The target was a bacterial antitoxin of the YwqK family. Its site was a face of beta strands carrying aromatic and small polar side chains, bordered by acidic loops, one of which presented a phenylalanine.

Target sequence: MSDSKSKFIHINNTDIKQLDDDGKPLNGIRIYADDFDNGMKTILRFRNGFLDGDLFNNSGELVLQKPAVESEGHQEYWRKNKLHRDNGEPAVYSEGFKEKEWWENGVRIIK

The binder was a nanobody, numbered sequentially along its chain, that started as: QVKLEESGGGLVQAGRSLRLSCAASEHLSRLKTMGWFRQAPGKERESVAVITSVRSRTSYADSVKGRFTISRDNAKKTLYLQMNSLKPEDTAVYYCAARDYSNPDELSWGQGTQVTVSS

Predicted starting complex, target first:
């Protein structure tokens, strides 16, 4: 393995942090093109090394939950490497947004 | 992390048909793309057929176009490969593979199922 740049290893439901090229916890958006899927892009959002779509203000208060994973017709909400959405809202929209799943702290809620 | 398990392989006469199945541990809508690959003895693993979750777009290797059909059944969490007009050249271990949306760097692979086509 010789990629000296970022190699993103997402580990679902773990406390393992992704690191940037400087060895620090990864923050911000990363975009993946997928040759297998005809180059269609997937956007990942990281906060403090975790797959996490939460946005905080300068006072440390949560102001918005954004999808941490986005692709054509697909969105996933994650908090600290776990599927999650507040207030009973769906954490996964799939199949062109026709299908929905509910998740809390990495546990699927059957509705 | 998605677990994939192939079945339906076996010995079949040339010109006959066979249907492979791939059971997934996750709902297929959680997977961005799924596909079938094969590896014959002494050869590299090659793509056979691919299907996307969104819009169910398909693509096929030139060597199987018109003979093989990929499909999926979301309710059964199962991907299929219908193989018609089999040739001895189709003899290989067939693998199911998938890529989820949250881990785009890695494919998940099944264990493989042997297909042997006799003349």
């Amino acid at each position: 393995m010789s990629d000296s740049k970022s190699k993103f290893i997402h580990i679902n439901n773990t406390d393992i942090k992704q690191l940037d090229d400087d060895g620090k916890p990864l923050n911000g958006i990363r975009i993946y093109a997928d040759d297998f899927d005809n180059g269609m892009k997937t956007i990942l959002r990281f906060r403090n090394g975790f797959l996490d779509g939460d946005l905080f203000n300068n006072s440390g208060e949560l102001v918005l939950q954004k999808p941490a994973v986005e692709s054509e017709g697909h969105q996933e909400y994650w908090r600290k490497n776990k599927l999650h959405r507040d207030n009973g809202e769906p954490a996964v929209y799939s199949e062109g947004f026709k299908e929905k799943e509910w998740w809390e702290n990495g546990v699927r809620i059957i509705k | 992390q998605v677990k994939l398990e192939e079945s339906g392989g076996g010995l079949v006469q040339a010109g006959r048909s066979l249907r492979l199945s791939c059971a997934a541990s996750e709902h297929l809508s959680r997977l961005k793309t799924m596909g079938w690959f094969r590896q014959a003895p002494g050869k590299e693993r090659e793509s056979v057929a691919v299907i996307t979750s969104v819009r169910s777009r398909t693509s096929y290797a030139d060597s199987v176009k018109g003979r093989f059909t990929i499909s999926r059944d979301n309710a059964k969490k199962t991907l299929y490969l219908q193989m018609n007009s089999l040739k001895p050249e189709d003899t290989a271990v067939y693998y199911c593979a998938a890529r989820d949306y949250s881990n785009p760097d890695e494919l998940s692979w099944g264990q493989g199922t042997q297909v042997t086509v006799s003349s």

All structures and outcomes here came from computation, and none was checked by experiment. In the starting model, the binder's CDR1 met the target loop holding Asp34, Phe36 and Asp37, CDR2 reached target Glu72 and Glu95, and CDR3 lay across the strands. Each mutant was made from the incumbent, the best design up to that point.

Ser102Ala, in CDR3, came out ahead in the prediction and became the incumbent. The serine had rested against target Trp78, while the alanine lightly brushed that ring and target Leu44, Leu51, Val69 and Glu76. This largely nonpolar patch probably suited a methyl group better than a hydroxyl. The gain came even though binder Ser29 lost its hydrogen bonds to target Ser94 and Glu99.

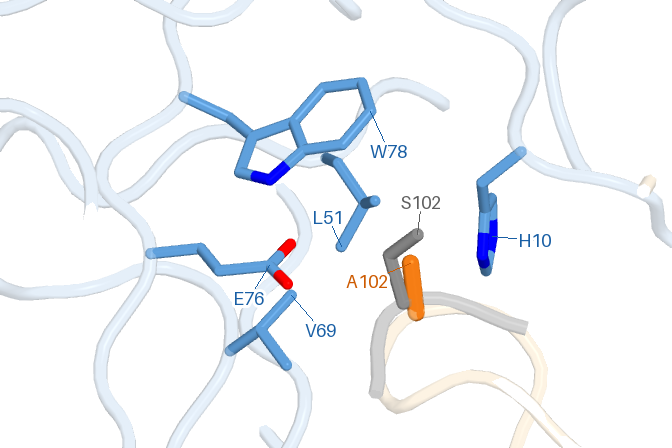
Ser102Ala is shown with the old side chain in gray, the new one in orange, and target residues including Leu51, Val69 and Trp78 in blue. Dashes in these pictures mark polar contacts in a single prediction; the discussion ignores those that don't recur across predictions.

Tyr101Phe, in CDR3, was predicted to be neutral, and the incumbent stayed. Either ring lay against target Ser71 and His74, suggesting that the hydroxyl contributed little. Elsewhere, a salt bridge between binder Arg30 and target Glu101 disappeared.

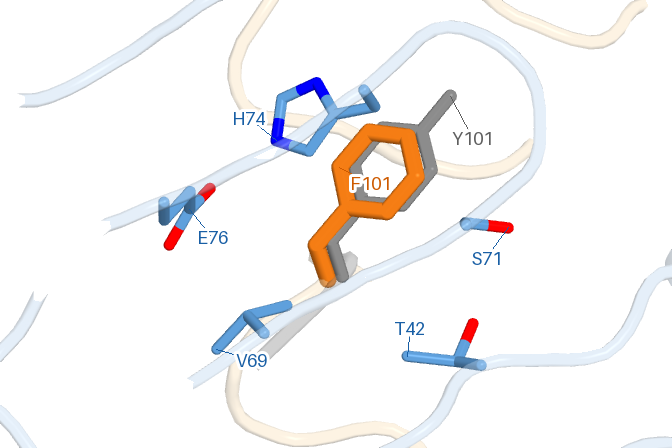
Tyr101Phe is shown beside target Val69, Ser71, His74 and Glu76.

Thr33Lys, in CDR1, scored far below the incumbent. The threonine had sat against target Phe36, but the mutant could not be placed reliably, so its contacts were unknown. Although lysine might seem a match for an acidic loop, it was probably too long for this space.

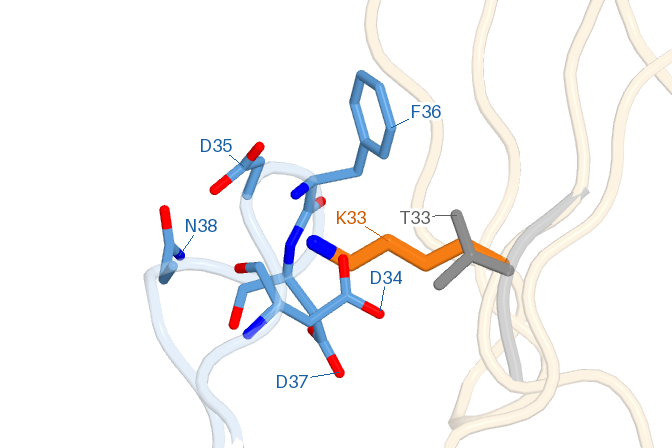
Thr33Lys is overlaid on the earlier pose, near target Asp34, Phe36 and Asp37.

With Ser29Asp in CDR1, Ser53Asp in CDR2 and Asp105Glu in CDR3, predicted affinity fell sharply. Both serines had contacted target Glu95, and neither aspartate did. Binder residue 105 lost its hydrogen bond to target Ser6 and only grazed target Ile31 and Tyr32. The binder shifted, breaking other contacts, including the bond from its Asn74 to target Glu95. Repulsion near that glutamate was a plausible cause, though no replacement was tested alone.

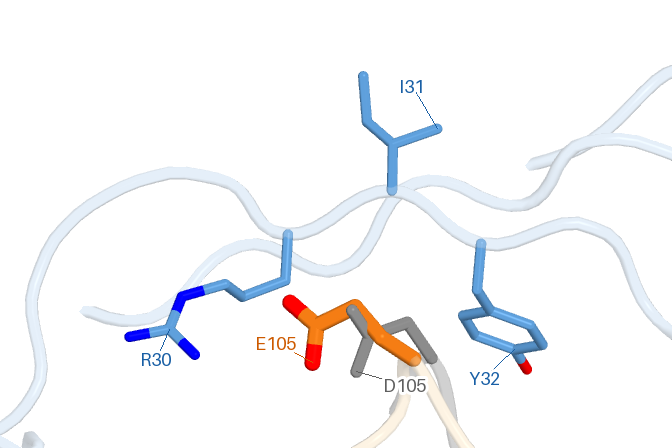
Asp105Glu is shown near target Ile31 and Tyr32, with the old binder overlaid on the new pose.

The mutant combining Ser29Ala in CDR1 with Ser53Arg and Arg57Leu in CDR2 was greatly inferior by the score. In the incumbent, the serines had engaged target Glu95 and the arginine had formed a salt bridge with target Asp37. No dependable model of the new complex emerged. Lost polar contacts or crowding at binder position 53 could each have contributed.

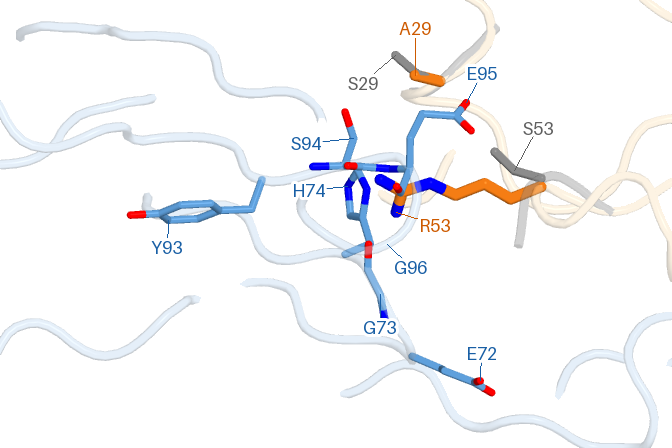
Ser53Arg and Ser29Ala are overlaid on the earlier pose, near target Glu72, Ser94 and Glu95.

Thr33Ser in CDR1, together with Tyr101Phe in CDR3, scored above the incumbent, and both were carried forward. The serine kept the contact with target Phe36 and added a hydrogen bond to target Asp37, while the phenylalanine stayed on target Ser71 and His74. Binder Thr52 and Val54 also gained contact with target Met40, and binder Gln1 with target His10. Since Tyr101Phe alone had been neutral in the same background, the gain probably came from Thr33Ser, whose smaller side chain may have let the surfaces settle closer.

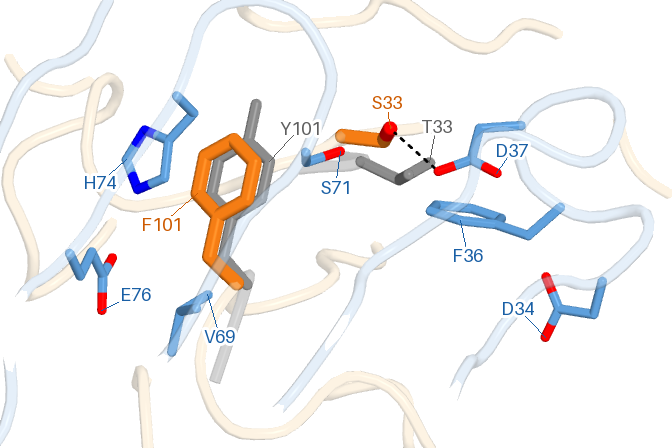
Thr33Ser and Tyr101Phe are shown with target Phe36, Asp37, Ser71 and His74.

The CDR3 pair Phe101Met and Glu106Met came out behind in the prediction. Methionine at 101 still touched target Ser71 and His74, whereas residue 106 lost its faint contact with target Phe8 and Ile9. A flexible chain may have fitted the histidine less well than a flat ring, but removing the glutamate could also have mattered.

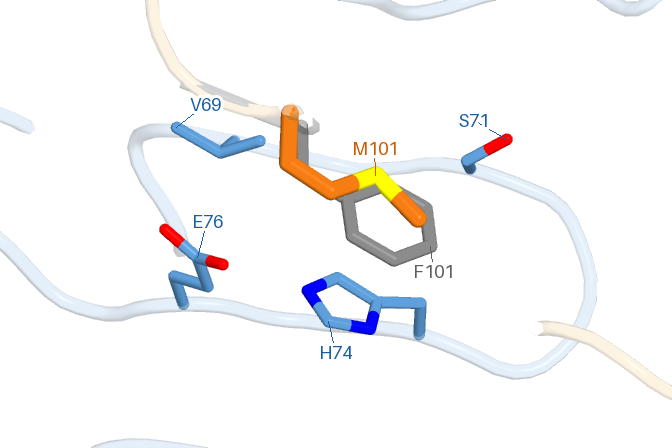
Phe101Met is shown beside target Ser71 and His74.

Val54Ile in CDR2, with Phe101Trp and Leu107Ile in CDR3, was predicted to be deleterious. The isoleucines preserved the earlier contacts, with target Met40, Glu72 and Gly73 at position 54 and target Phe36 at 107. The tryptophan additionally reached target Met40 and hydrogen-bonded to target His74. Binder Ser59 gained a bond to target Asn38, while binder Gln1 left target His10. These mostly retained or added contacts did not explain the decline.

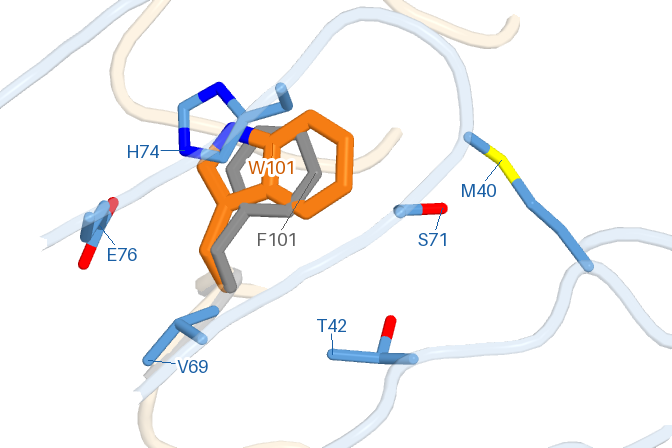
Phe101Trp is shown with target Met40, Ser71 and His74.

Predicted affinity fell steeply for Gly35Asn in CDR1 combined with Phe101Leu and Asn103Tyr in CDR3. Previously, the glycine had just reached target Phe36, the phenylalanine had covered target Ser71 and His74, and the asparagine had skimmed target Ile9 and Ile11. The mutant's position on the target was too uncertain to interpret. Added bulk at 35 or 103, or loss of the ring at 101, might have been responsible.

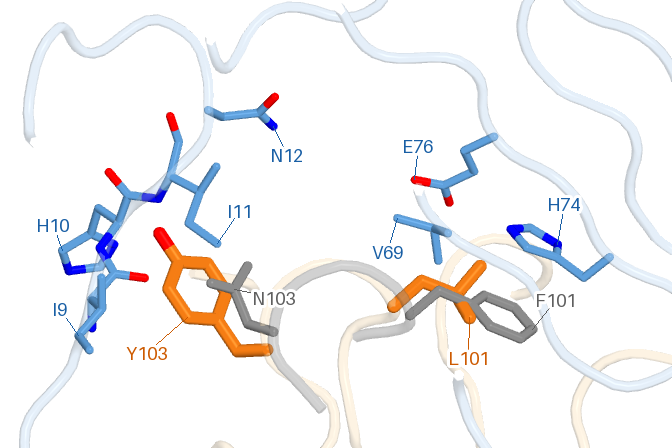
Phe101Leu and Asn103Tyr are overlaid on the earlier pose, near target Ile9, Ile11 and His74.

Lys32Ala and Ser33Glu, both in CDR1, came out far behind in the prediction. The lysine had made a salt bridge to target Asp37 and hydrogen bonds to target Thr42 and the Met40 backbone, all of which alanine lacked. The glutamate gave up the serine's hold on target Phe36 and Asp37 and lay near target Asp35, a like charge. The binder shifted, and its Phe37 came away from target Phe36. Making CDR1 more negative probably set it against this acidic loop.

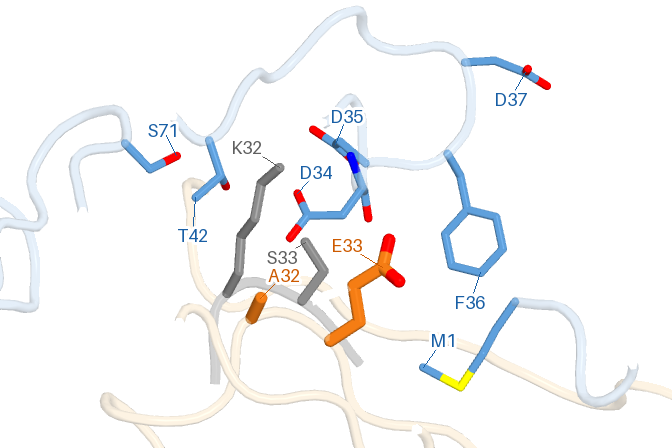
Lys32Ala and Ser33Glu are shown with target Asp35, Phe36, Asp37 and Thr42.

Lys32Arg alone, in CDR1, scored far below the incumbent. Arginine retained the lysine's polar contacts and added a salt bridge to target Asp34, but it no longer packed against target Met40, and binder Val54 lost target Gly73. The contacts hardly accounted for so large a drop. Positive charge was apparently not enough, and the slimmer shape of lysine may have mattered too.

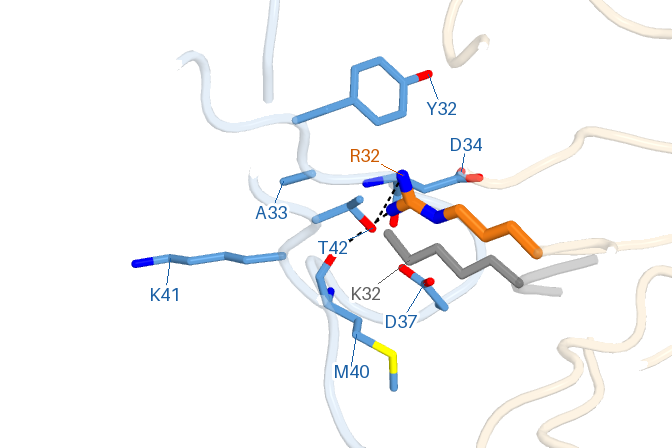
Lys32Arg is shown among target Asp34, Asp37, Met40 and Thr42.

A mutant carrying Lys32Ser in CDR1, Ser59Thr in CDR2 and Glu106Thr in CDR3 was inferior by the score. It docked differently, with the new serine against target Tyr32 instead of Asp37, Met40 and Thr42. Binder residue 59 moved from the edge of target Asn38 onto Phe36, and binder residue 106 had no lasting partner. Losing the lysine's network may have released the original pose, although the replacements were not separated.

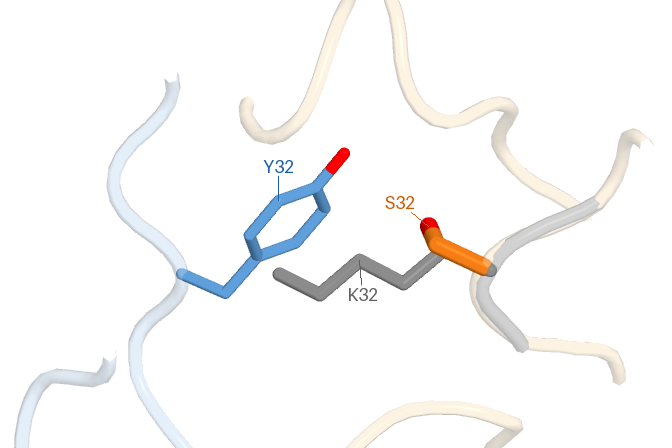
Lys32Ser is shown beside target Tyr32, with the old binder overlaid on the new pose.

Predicted affinity fell when Ser33Gly in CDR1 was joined by Val54Glu and Arg57Ser in CDR2. Glycine lost the hydrogen bond to target Asp37 and most of the contact with Phe36, and binder residue 57 lost its salt bridge, by then to target Glu72. The glutamate left target Met40 but hydrogen-bonded to target His74 and the backbone of Glu95 and Gly96. Those new bonds seemingly did not offset the losses and the more negative charge.

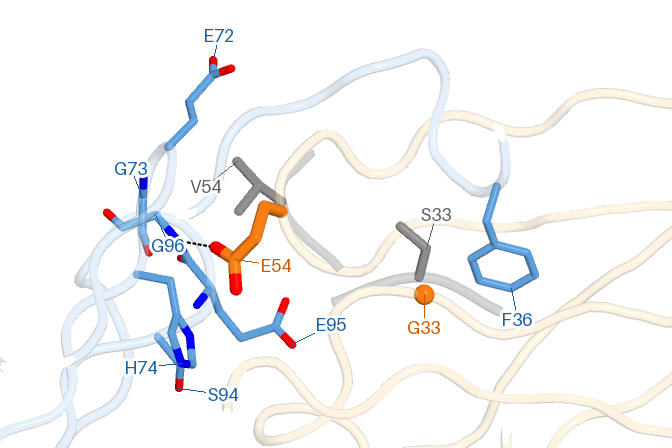
Val54Glu and Ser33Gly are shown with target Phe36, Glu72, His74 and Glu95.

Ser56Asp in CDR2, with Asp105Gly and Leu107Met in CDR3, was predicted to be beneficial, and all three entered the incumbent. Binder residue 56 had no stable target contact before or after. Glycine gave up the aspartate's contact with target Tyr32, methionine took over the leucine's place on target Phe36, and binder Asn103 settled against target Ile11. A more pliable CDR3 or a better fit at Phe36 might have helped, but no single replacement could be credited.

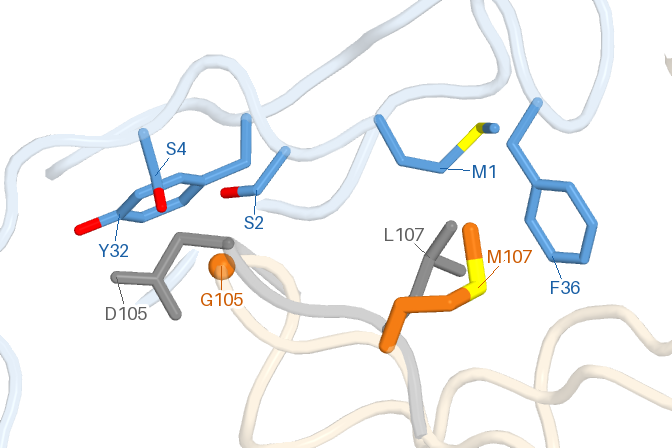
Asp105Gly and Leu107Met are shown with target Tyr32 and Phe36.

Ala102Ile, in CDR3, scored below the new incumbent. Isoleucine kept the contact with target Trp78 and extended to target Ile11 and Leu51. However, binder Gln1, Asn103 and Pro104 lost their respective contacts with target His10, Ile11 and Thr42. The branched side chain probably displaced its neighbors, suggesting that this position favored something small as well as nonpolar.

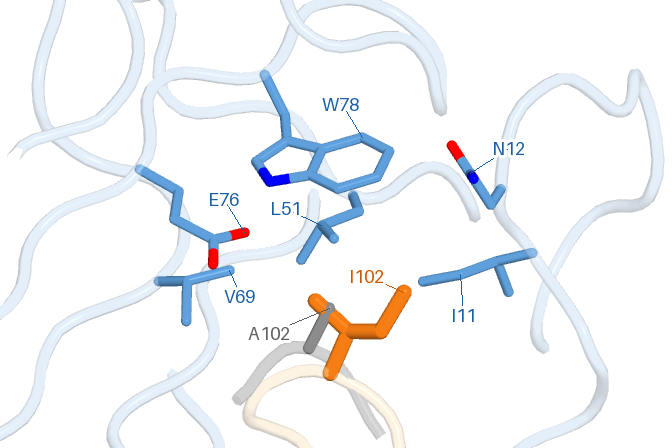
Ala102Ile is shown among target Ile11, Leu51 and Trp78.

Lys32Arg in CDR1, combined with Glu106Lys and Met107Pro in CDR3, was predicted to be strongly deleterious. Arginine kept the salt bridge to target Asp37 but lost the bond to the target Met40 backbone. Binder residue 106 surrendered the hydrogen bond it had acquired with target His10. Proline still touched target Phe36, as binder Ala97 now did, but binder Ser33 and Val50 lost that ring. Given its earlier result, Lys32Arg could have sufficed, and proline may also have distorted CDR3.

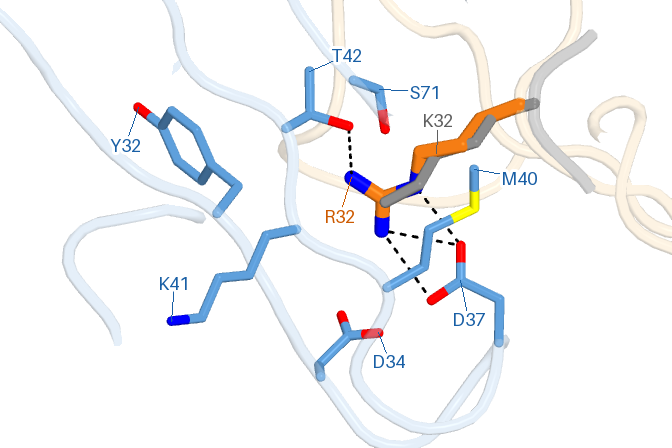
Lys32Arg is shown with target Asp37, Met40 and Thr42.

Phe101Trp and Gly105Asp, both in CDR3, came out behind in the prediction. Tryptophan again added contact with target Met40 and a hydrogen bond to target His74, and the restored aspartate met target Phe8 and Tyr32. Meanwhile, binder Gln1 lost target His10 and binder Pro104 lost target Thr42. The larger ring may have disturbed the seating of the loop, though the aspartate's share was unknown.

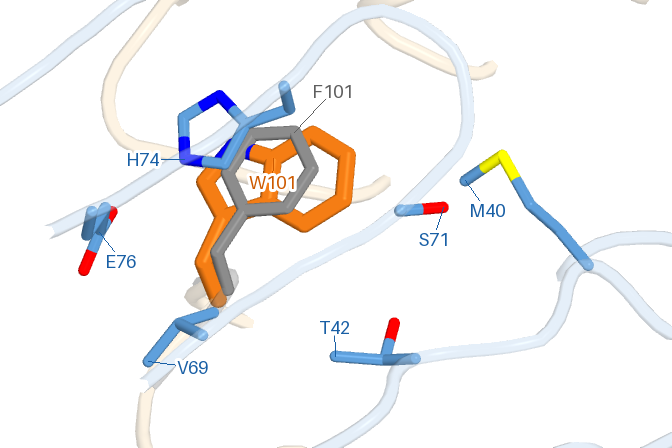
Phe101Trp is shown beside target Met40, Thr42, Ser71 and His74.

Phe101Tyr, in CDR3, scored about level with the incumbent and was not adopted. Contacts with target Ser71 and His74 were unchanged, again suggesting that the hydroxyl was tolerated but unnecessary.

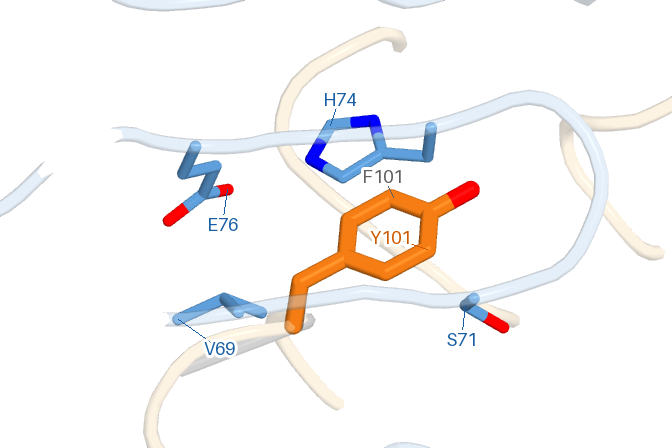
Phe101Tyr is shown beside target Val69, Ser71, His74 and Glu76.

The best design overall carried Thr33Ser, Ser56Asp, Tyr101Phe, Ser102Ala, Asp105Gly and Leu107Met. It scored far above the starting nanobody, and its interface was modelled with confidence.

Final sequence: QVKLEESGGGLVQAGRSLRLSCAASEHLSRLKSMGWFRQAPGKERESVAVITSVRDRTSYADSVKGRFTISRDNAKKTLYLQMNSLKPEDTAVYYCAARDFANPGEMSWGQGTQVTVSS

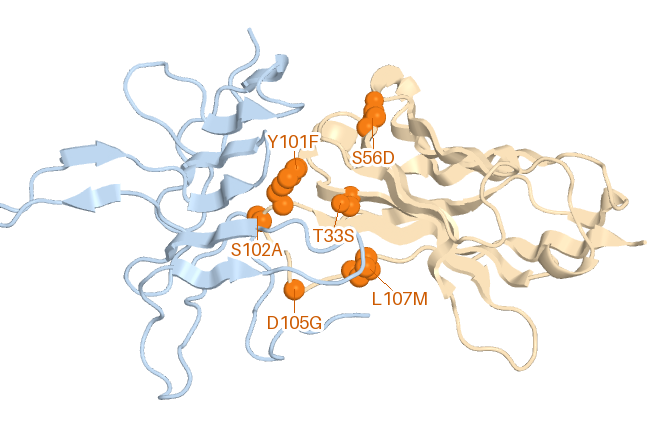
The whole final complex is shown with the target in pale blue, the binder in pale orange, and side chains that differ from the start as orange spheres.

The predictions favored, above all, a close fit between CDR1 and the target's acidic loop. Binder position 32 did best as lysine, reaching target Asp37, Met40 and Thr42, and even arginine was a poor substitute. Position 33 did best as serine, small yet able to hydrogen-bond to target Asp37. Binder Phe37, Val50 and Met107 gave target Phe36 nonpolar surroundings, while binder Arg30, Arg57, Arg72 and Arg99 paired with target Glu76, Glu72, Glu95 and Asp34, respectively, although none of these was tested alone. On the strands, the predictions favored phenylalanine or tyrosine at binder position 101, against target Ser71 and His74, and alanine at 102, beside target Trp78.

They disfavored lysine at binder position 33 and isoleucine at 102. On the weaker evidence of combined replacements, they also disfavored tryptophan or nonaromatic residues at 101, and new acidic side chains facing target Asp35 or Glu95. Larger side chains repeatedly gained contacts of their own in mutants that lost others and scored lower, so preserving the fit of neighboring residues appeared to matter more than adding a contact.